The target is a DUF4224 domain-containing protein from Burkholderiales: MATSLTLSKEELRDLTGYEQPSKQLAELHRRGFHRAYIGRHGLVLERAHYEAVCQGATEKAKPKVRPIIRTPAHA

The starting binder is an antibody Fv: VH: QVQLQETGGGLVQPGGSMKISCVTSGFTFDIYRMSWVRQSPGKGLEWVAEILSSKLGYTTYYAPSVKGRFTVSRDDSQNMVYLQMNNLRAEDTGIYYCAQPKQYGFIFAYWGQGTTVTVSS VL: DIVLTQTPLTLPVSPGQRATISCRASQSLTVIRLSFLNWYQQKPGQPPKLLVHAASNLQSGVPARFSGSGSGTDFTLTIHPVEPEDFATYYCQQSRRDPVTFGGGTKLEIK

Computed backbone of the complex, before any changes:
């Protein structure tokens, strides 16, 4: 059976520890699942987004190192 | 280079109050949530408080041991995080770190040097 | 709260040898094949330093002699070969459930 494009209600309960969609959403947003939302049929979290976030793919590259000499004022 | 530096620790009597601060640089502060983690010789590492980004309404979260006594806040214009600690107890003694989690989860990628809070008579 | 139990509390080892540090969680930390378990190193007078996230993902800049493994409730951090700069205290930390919690630490000592 092909894996669903979004997490199931059971997977969402397991991941967040909550039954209520509003609590699930708040927890998912807090944890960095910024694409999670409440849709027409309940909470929506794309499986690809879940996997990417947990593996760090949506995290920006290491915060930019700003060499002191690189800024316009660094003369 | 991400830098975090805590200040404001010191000696305080039980029942007293103290505010500690964390100045940050080297990253886009306003999109990151920020956390306070403390460490004591007897209890080890203990998460204390967290404040979310402006996009998430600056929502705050607290460990049960400090809820109602501590208040975390931030000033994005100054790249600052604060922890107001009221009604301090001896068990609040420790080194307080501010930490920058990765944008997901509670993975504390960068930590400051810490500031020591000592609560004693 | 999820309790993390680290063993051993103190691990004497000689440089060049293998060190294996265990972290056991009171509840599974694995959801949909991904584990919410991180490892930190702390040297005296310094803050913790992230080594491994998601059980096995090595943080950028961490030497390859460090590796993390495990799933469910049982996780390990392995250092091979141990170098003199690796003598420190190591902590596991779970990020699956609020409140986040840390293990009690394992002190890696020179034998």
């Amino acid at each position: 059976m092909a894996t669903s494009l979004t997490l199931s209600k059971e997977e969402l309960r397991d991941l967040t520890g909550y039954e209520q969609p509003s609590k699930q959403l708040a927890e998912l947003h807090r944890r960095g699942f910024h694409r999670a939302y409440i849709g027409r049929h309940g909470l929506v979290l794309e499986r690809a987004h879940y996997e990417a976030v947990c593996q760090g793919a949506t995290e920006k590259a290491k915060p930019k190192v700003r060499p002191i000499i690189r800024t316009p004022a660094h003369a | 280079q991400v830098q975090l530096q805590e200040t404001g620790g010191g000696l305080v009597q039980p029942g007293g109050s103290m505010k500690i601060s964390c100045v940050t640089s080297g990253f886009t502060f306003d999109i990151y949530r920020m956390s306070w983690v403390r460490q004591s010789p007897g209890k080890g590492l203990e998460w204390v408080a967290e404040i979310l980004s402006s996009k998430l309404g600056y929502t705050t979260y607290y460990a049960p041991s400090v809820k109602g006594r501590f208040t975390v806040s931030r000033d994005d214009s100054q790249n600052m995080v604060y922890l107001q600690m009221n009604n301090l107890r001896a068990e609040d003694t420790g080194i307080y770190y501010c930490a920058q989690p990765k944008q997901y989860g509670f993975i504390f990628a960068y930590w400051g040097q810490g500031t020591t809070v000592t609560v004693s008579s | 709260d999820i309790v993390l139990t680290q063993t051993p509390l103190t691990l004497p080892v000689s440089p060049g040898q293998r060190a294996t540090i265990s972290c056991r969680a009171s509840q599974s930390l694995t959801v949909i094949r991904l584990s919410f378990l991180n490892w930190y190193q702390q040297k005296p007078g310094q803050p913790p330093k992230l080594l491994v996230h998601a059980a096995s993902n090595l943080q950028s800049g961490v030497p390859a002699r460090f590796s993390g493994s495990g799933s469910g409730t049982d996780f390990t951090l392995t250092i091979h070969p141990v170098e003199p700069e690796d003598f420190a205290t190591y902590y596991c930390q779970q990020s699956r459930r609020d409140p986040v919690t840390f293990g009690g630490g394992t002190k890696l000592e020179i034998k």

The site is mostly helical. The heavy chain gathers around the target's R30, while light-chain loops cover D14, L15, Y50 and C54, and both chains reach R31. Binder residues are marked heavy or light and numbered sequentially along each chain; unmarked residues are the target's. All structures and binding effects here are computed, not measured.

## Light 97

Is predicted binding better or worse with light R97F? Worse. The CDR-L3 arginine hydrogen-bonds to the backbone of D14 and L15, while phenylalanine finds no steady contact. Those bonds seem worth the cost of sitting near the positive R31.

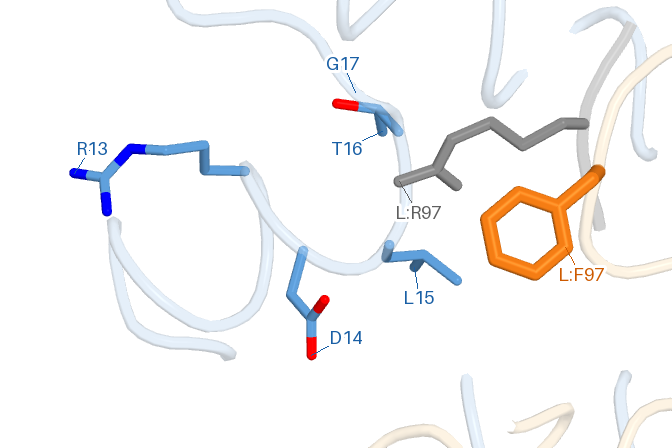
Light R97F near D14 and L15, with the old side chain gray, the new one orange and target residues blue. Here and below, any dashes link polar atoms that lie close in one sampled model; some don't hold up in repeat predictions, and the text doesn't count them.

## Light 32

True or false: light I32A loosens predicted binding? False; it tightens it. In CDR-L1, alanine gives up L7 but still touches E11 and Y50, and light H53 gains contact with Q55. A smaller side chain may let the loop settle more comfortably. This becomes the best design so far.

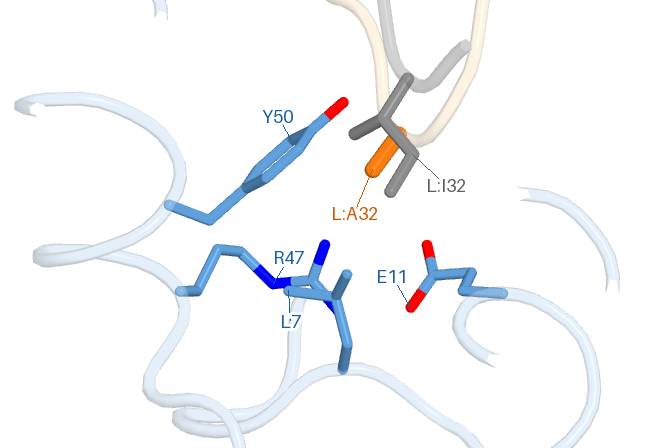
Light I32A with L7, E11 and Y50.

## Heavy 28 and light 36

Do heavy T28I and light F36Y weaken modelled binding? Yes, greatly. Isoleucine adds contact with R66, while tyrosine keeps the packing on L15, Y50 and C54 and adds a hydrogen bond to Y50. These apparent gains don't explain the loss.

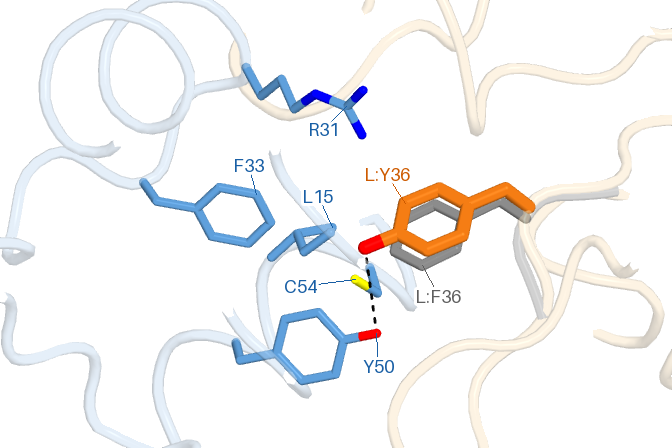
Light F36Y with L15, Y50 and C54.

## Tyrosine at light 32

Is the light A32Y version predicted to beat the best design so far? No, it's a poorer binder. The ring trades E11 for R47 and E51 while keeping Y50, and the contacts from heavy Y104 to H34 and light H53 to Q55 disappear. Bulk here probably disturbs the wider fit.

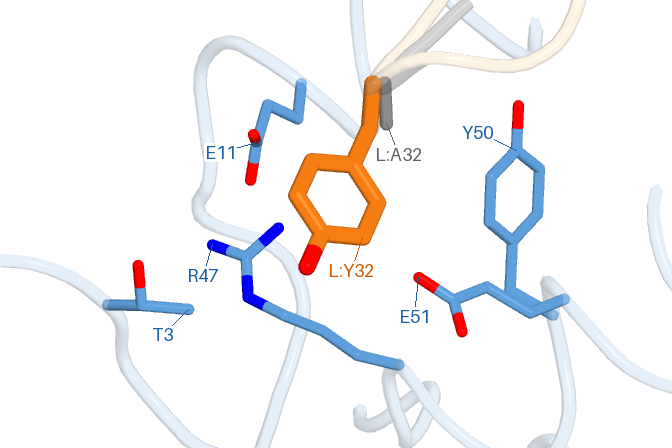
Light A32Y with E11, R47, Y50 and E51.

## Heavy 104 and light 96

Do heavy Y104S and light R96L bring stronger predicted binding? Yes. In CDR-H3, serine replaces broad packing on G32, H34, V53 and E59 with contact on V53 and a hydrogen bond to its backbone. Leucine gives up a salt bridge and hydrogen bond to D14 but packs on L15, keeping the backbone bond to R31. Either the compact polar group or the hydrophobic pairing could be responsible. Both carry forward.

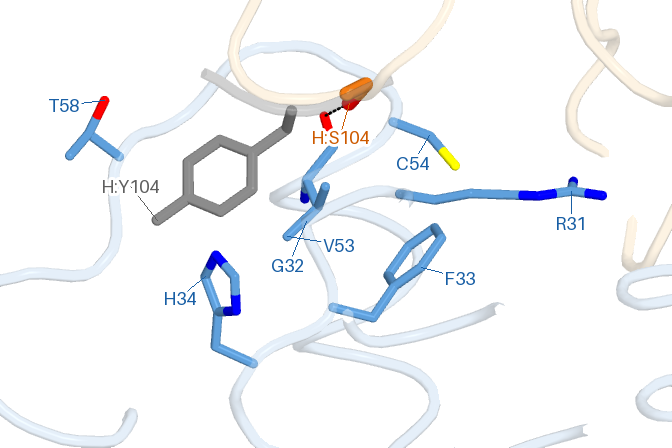
Heavy Y104S with G32, H34 and V53.

## Heavy 33 and 56

Is modelled binding better or worse with heavy R33G and L56T? Neither; it's about the same. The hydrogen bond to R30's backbone and the packing on H29 both vanish. They may be dispensable, although the binder also shifts position, which clouds the comparison.

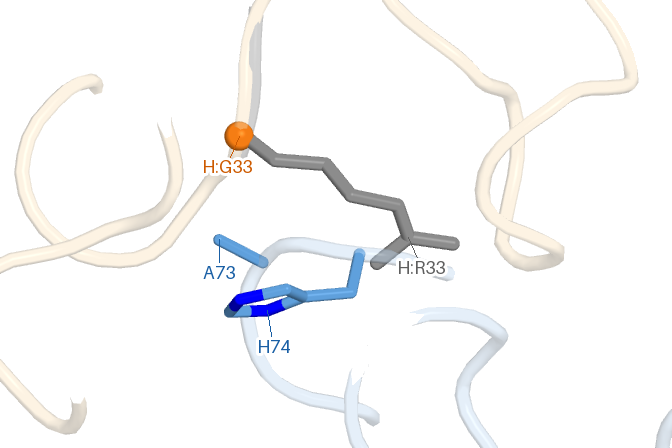
Heavy R33G near A73 and H74, with the old binder laid onto the new pose.

## Heavy 106 and light 96

True or false: heavy F106Y with light L96Y lowers predicted affinity? True. Heavy 106 exchanges packing on R30 for a hydrogen bond, and light 96 exchanges packing on L15 for a bond to D14's backbone. Polar bonds may be poor substitutes for this packing, though neither change is tested alone.

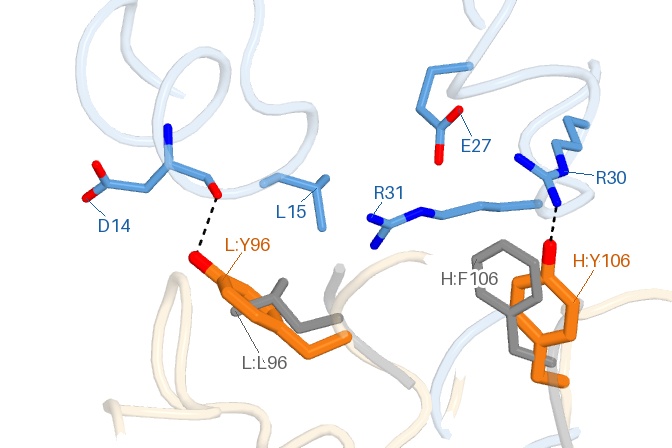
Light L96Y and heavy F106Y with D14, L15, R30 and R31.

## Light 31

Does light V31L weaken computed binding? Yes. Leucine keeps D14, L15 and the backbone bond to Y50 but loses E11, and light L96 comes away from L15. The longer side chain may disrupt how the two loops share this patch.

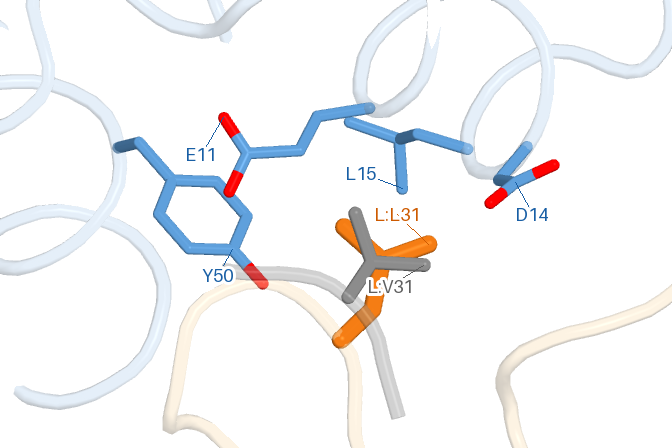
Light V31L with E11, D14, L15 and Y50.

## Heavy 56 and 105

Do heavy L56I and G105R make a better binder in the model? No, a poorer one. Isoleucine loses H29. Arginine packs on C54 and bonds to its backbone, but glycine's backbone-to-backbone hydrogen bond with R31 is gone. That bond may depend on a loop shape that glycine adopts easily.

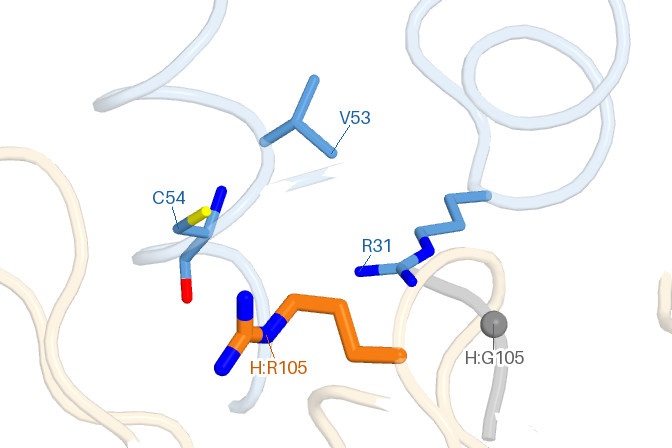
Heavy G105R with R31, V53 and C54.

## Light 32 and 34

Do light A32D and L34R strengthen predicted binding? No, it weakens sharply. Aspartate forms a salt bridge with R47, and arginine turns leucine's packing on E51 into another. But the aspartate also sits near the negative E11 and E51, and light R97 loses its bond to L15. Repulsion and the cost of burying charges may outweigh both bridges.

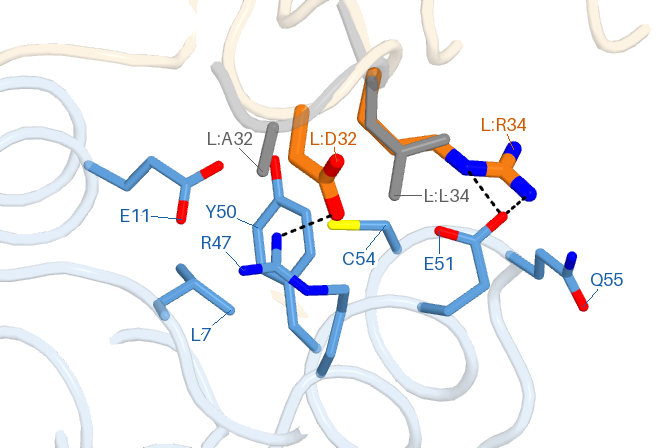
Light A32D and L34R with E11, R47, Y50 and E51.

## Heavy 103 and light 32

Is predicted binding better or worse with heavy Q103N and light A32V? Worse. Asparagine packs on G56, where glutamine only grazed the target. Valine regains L7, as the original isoleucine had, while light V31 loses E11. This fits a preference for little bulk at light 32, without isolating it.

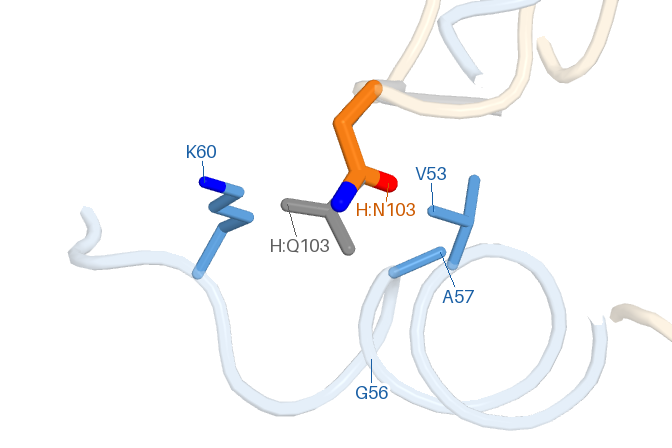
Heavy Q103N near V53, G56 and A57, with the old binder laid onto the new pose.

## Another pair at heavy 56 and 105

True or false: heavy L56D with G105Y is expected to bind less tightly? True. Aspartate loses H29. Tyrosine packs on R31 and G32 and bonds to G32's backbone, but again the backbone bond to R31 disappears. Since losing H29 was tolerated earlier, replacing glycine is the likelier culprit.

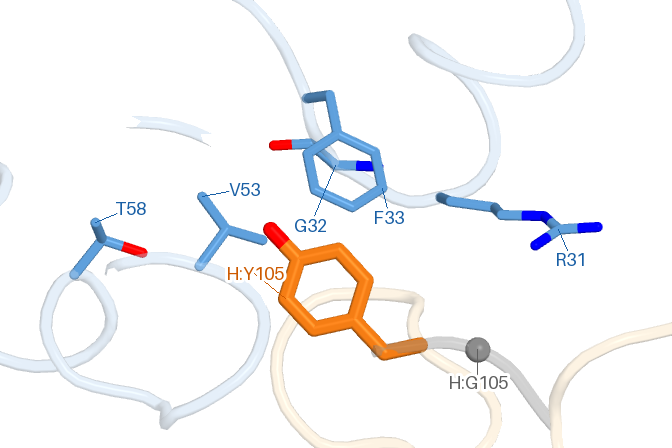
Heavy G105Y with R31 and G32.

## Light 32 and 96

Do light A32Y and L96D weaken predicted binding? Yes, severely. The model cannot place this binder with confidence, so its contacts can't be read. The tyrosine was already unfavorable alone, and aspartate plausibly suits neither the hydrophobic L15 nor the acidic D14.

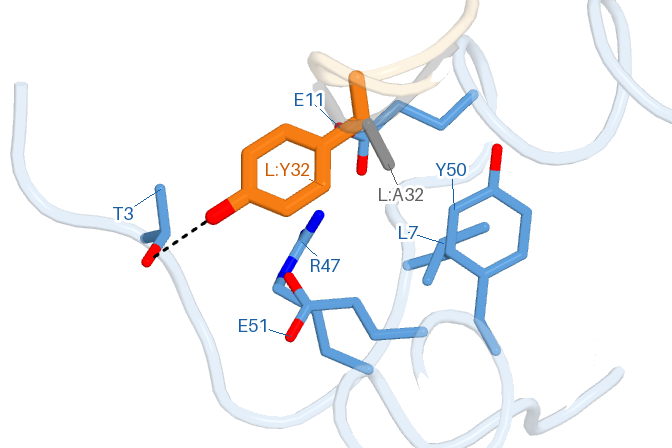
Light A32Y with E11, R47 and Y50, in an uncertain pose.

## Lysine at heavy 33

Is the heavy R33K version a better binder in the model? No, it's on par with the best design so far. Lysine keeps the hydrogen bond to R30's backbone, although its charge lies near R30's own. Arginine itself seems unnecessary here.

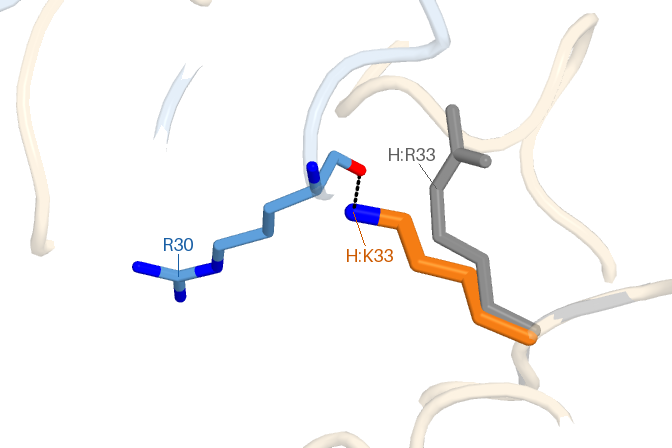
Heavy R33K beside R30, with the old binder laid onto the new pose.

## Heavy 104 and light 36

Do heavy S104M and light F36G bring stronger computed binding? No, much weaker. Methionine swaps serine's hold on V53 for packing on C54, glycine abandons L15, Y50 and C54, and the binder shifts. Removing the ring probably leaves a gap, though methionine may share the blame.

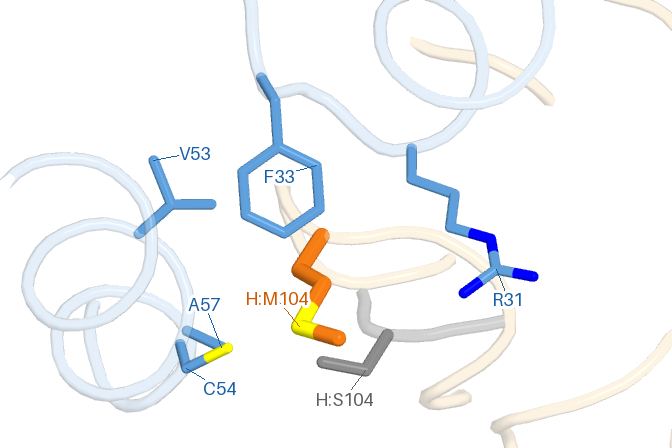
Heavy S104M with V53 and C54.

## Heavy 103 and light 34

Is predicted binding better or worse with heavy Q103N and light L34I? Neither. Asparagine only brushes the target, much as glutamine did. Isoleucine keeps Y50 and C54 but releases E51 and Q55, and the pose moves. Those two outer contacts may matter little.

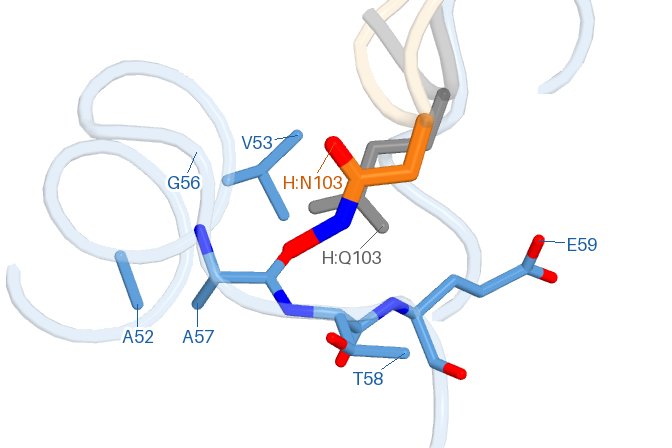
Heavy Q103N near V53, A57 and T58.

## Heavy 101 and light 36

True or false: heavy P101E with light F36H is predicted to bind less tightly? False; it binds more tightly. Histidine gives up L15 and C54 but packs on Y50 and hydrogen-bonds to it. Tyrosine also bonded to Y50 in a much poorer design, so the smaller ring may matter. Heavy 101 has no steady contact either way, but could reshape CDR-H3, where heavy F106 gains R31 and heavy S104 loses its bond to V53. Both changes are kept, and the credit can't be divided.

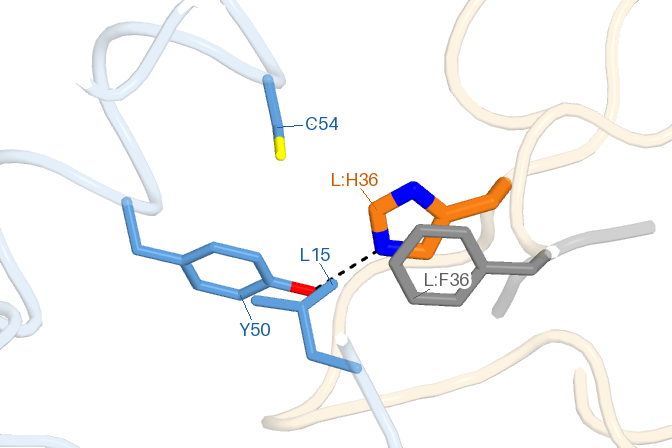
Light F36H with L15, Y50 and C54.

## What this target wants

The best design combines heavy P101E and Y104S with light I32A, F36H and R96L. It has a confidently modelled interface and is predicted to bind far better than the start.

Its sequence is: VH: QVQLQETGGGLVQPGGSMKISCVTSGFTFDIYRMSWVRQSPGKGLEWVAEILSSKLGYTTYYAPSVKGRFTVSRDDSQNMVYLQMNNLRAEDTGIYYCAQEKQSGFIFAYWGQGTTVTVSS VL: DIVLTQTPLTLPVSPGQRATISCRASQSLTVARLSHLNWYQQKPGQPPKLLVHAASNLQSGVPARFSGSGSGTDFTLTIHPVEPEDFATYYCQQSLRDPVTFGGGTKLEIK

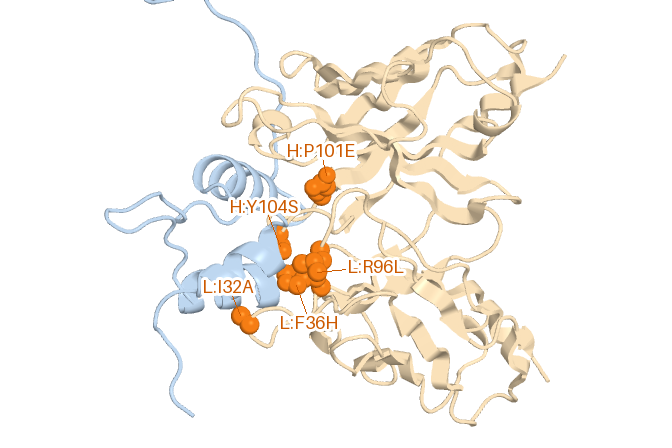
The final complex, with the target pale blue, the binder pale orange and changed side chains as orange spheres.

Around R30, the predicted interface rests on salt bridges from heavy E50 and light D98 and packing from heavy L52, Y61 and F106; of these, only heavy F106 was varied. The predictions favor keeping backbone hydrogen bonds, with glycine at heavy 105 for R31 and arginine at light 97 for D14 and L15.

Along L15 and Y50, they favor compact side chains: valine at light 31, alanine at light 32 and an aliphatic residue at light 34. Serine at heavy 104, leucine at light 96 and histidine at light 36 are favored too, though each arrived with a partner change. Heavy 33 appears tolerant.

The predictions argue against bulk at light 31, light 32 and heavy 105, against new charges in CDR-L1, and against stripping the ring from light 36. An extra hydrogen bond or salt bridge is not enough to make a design better here.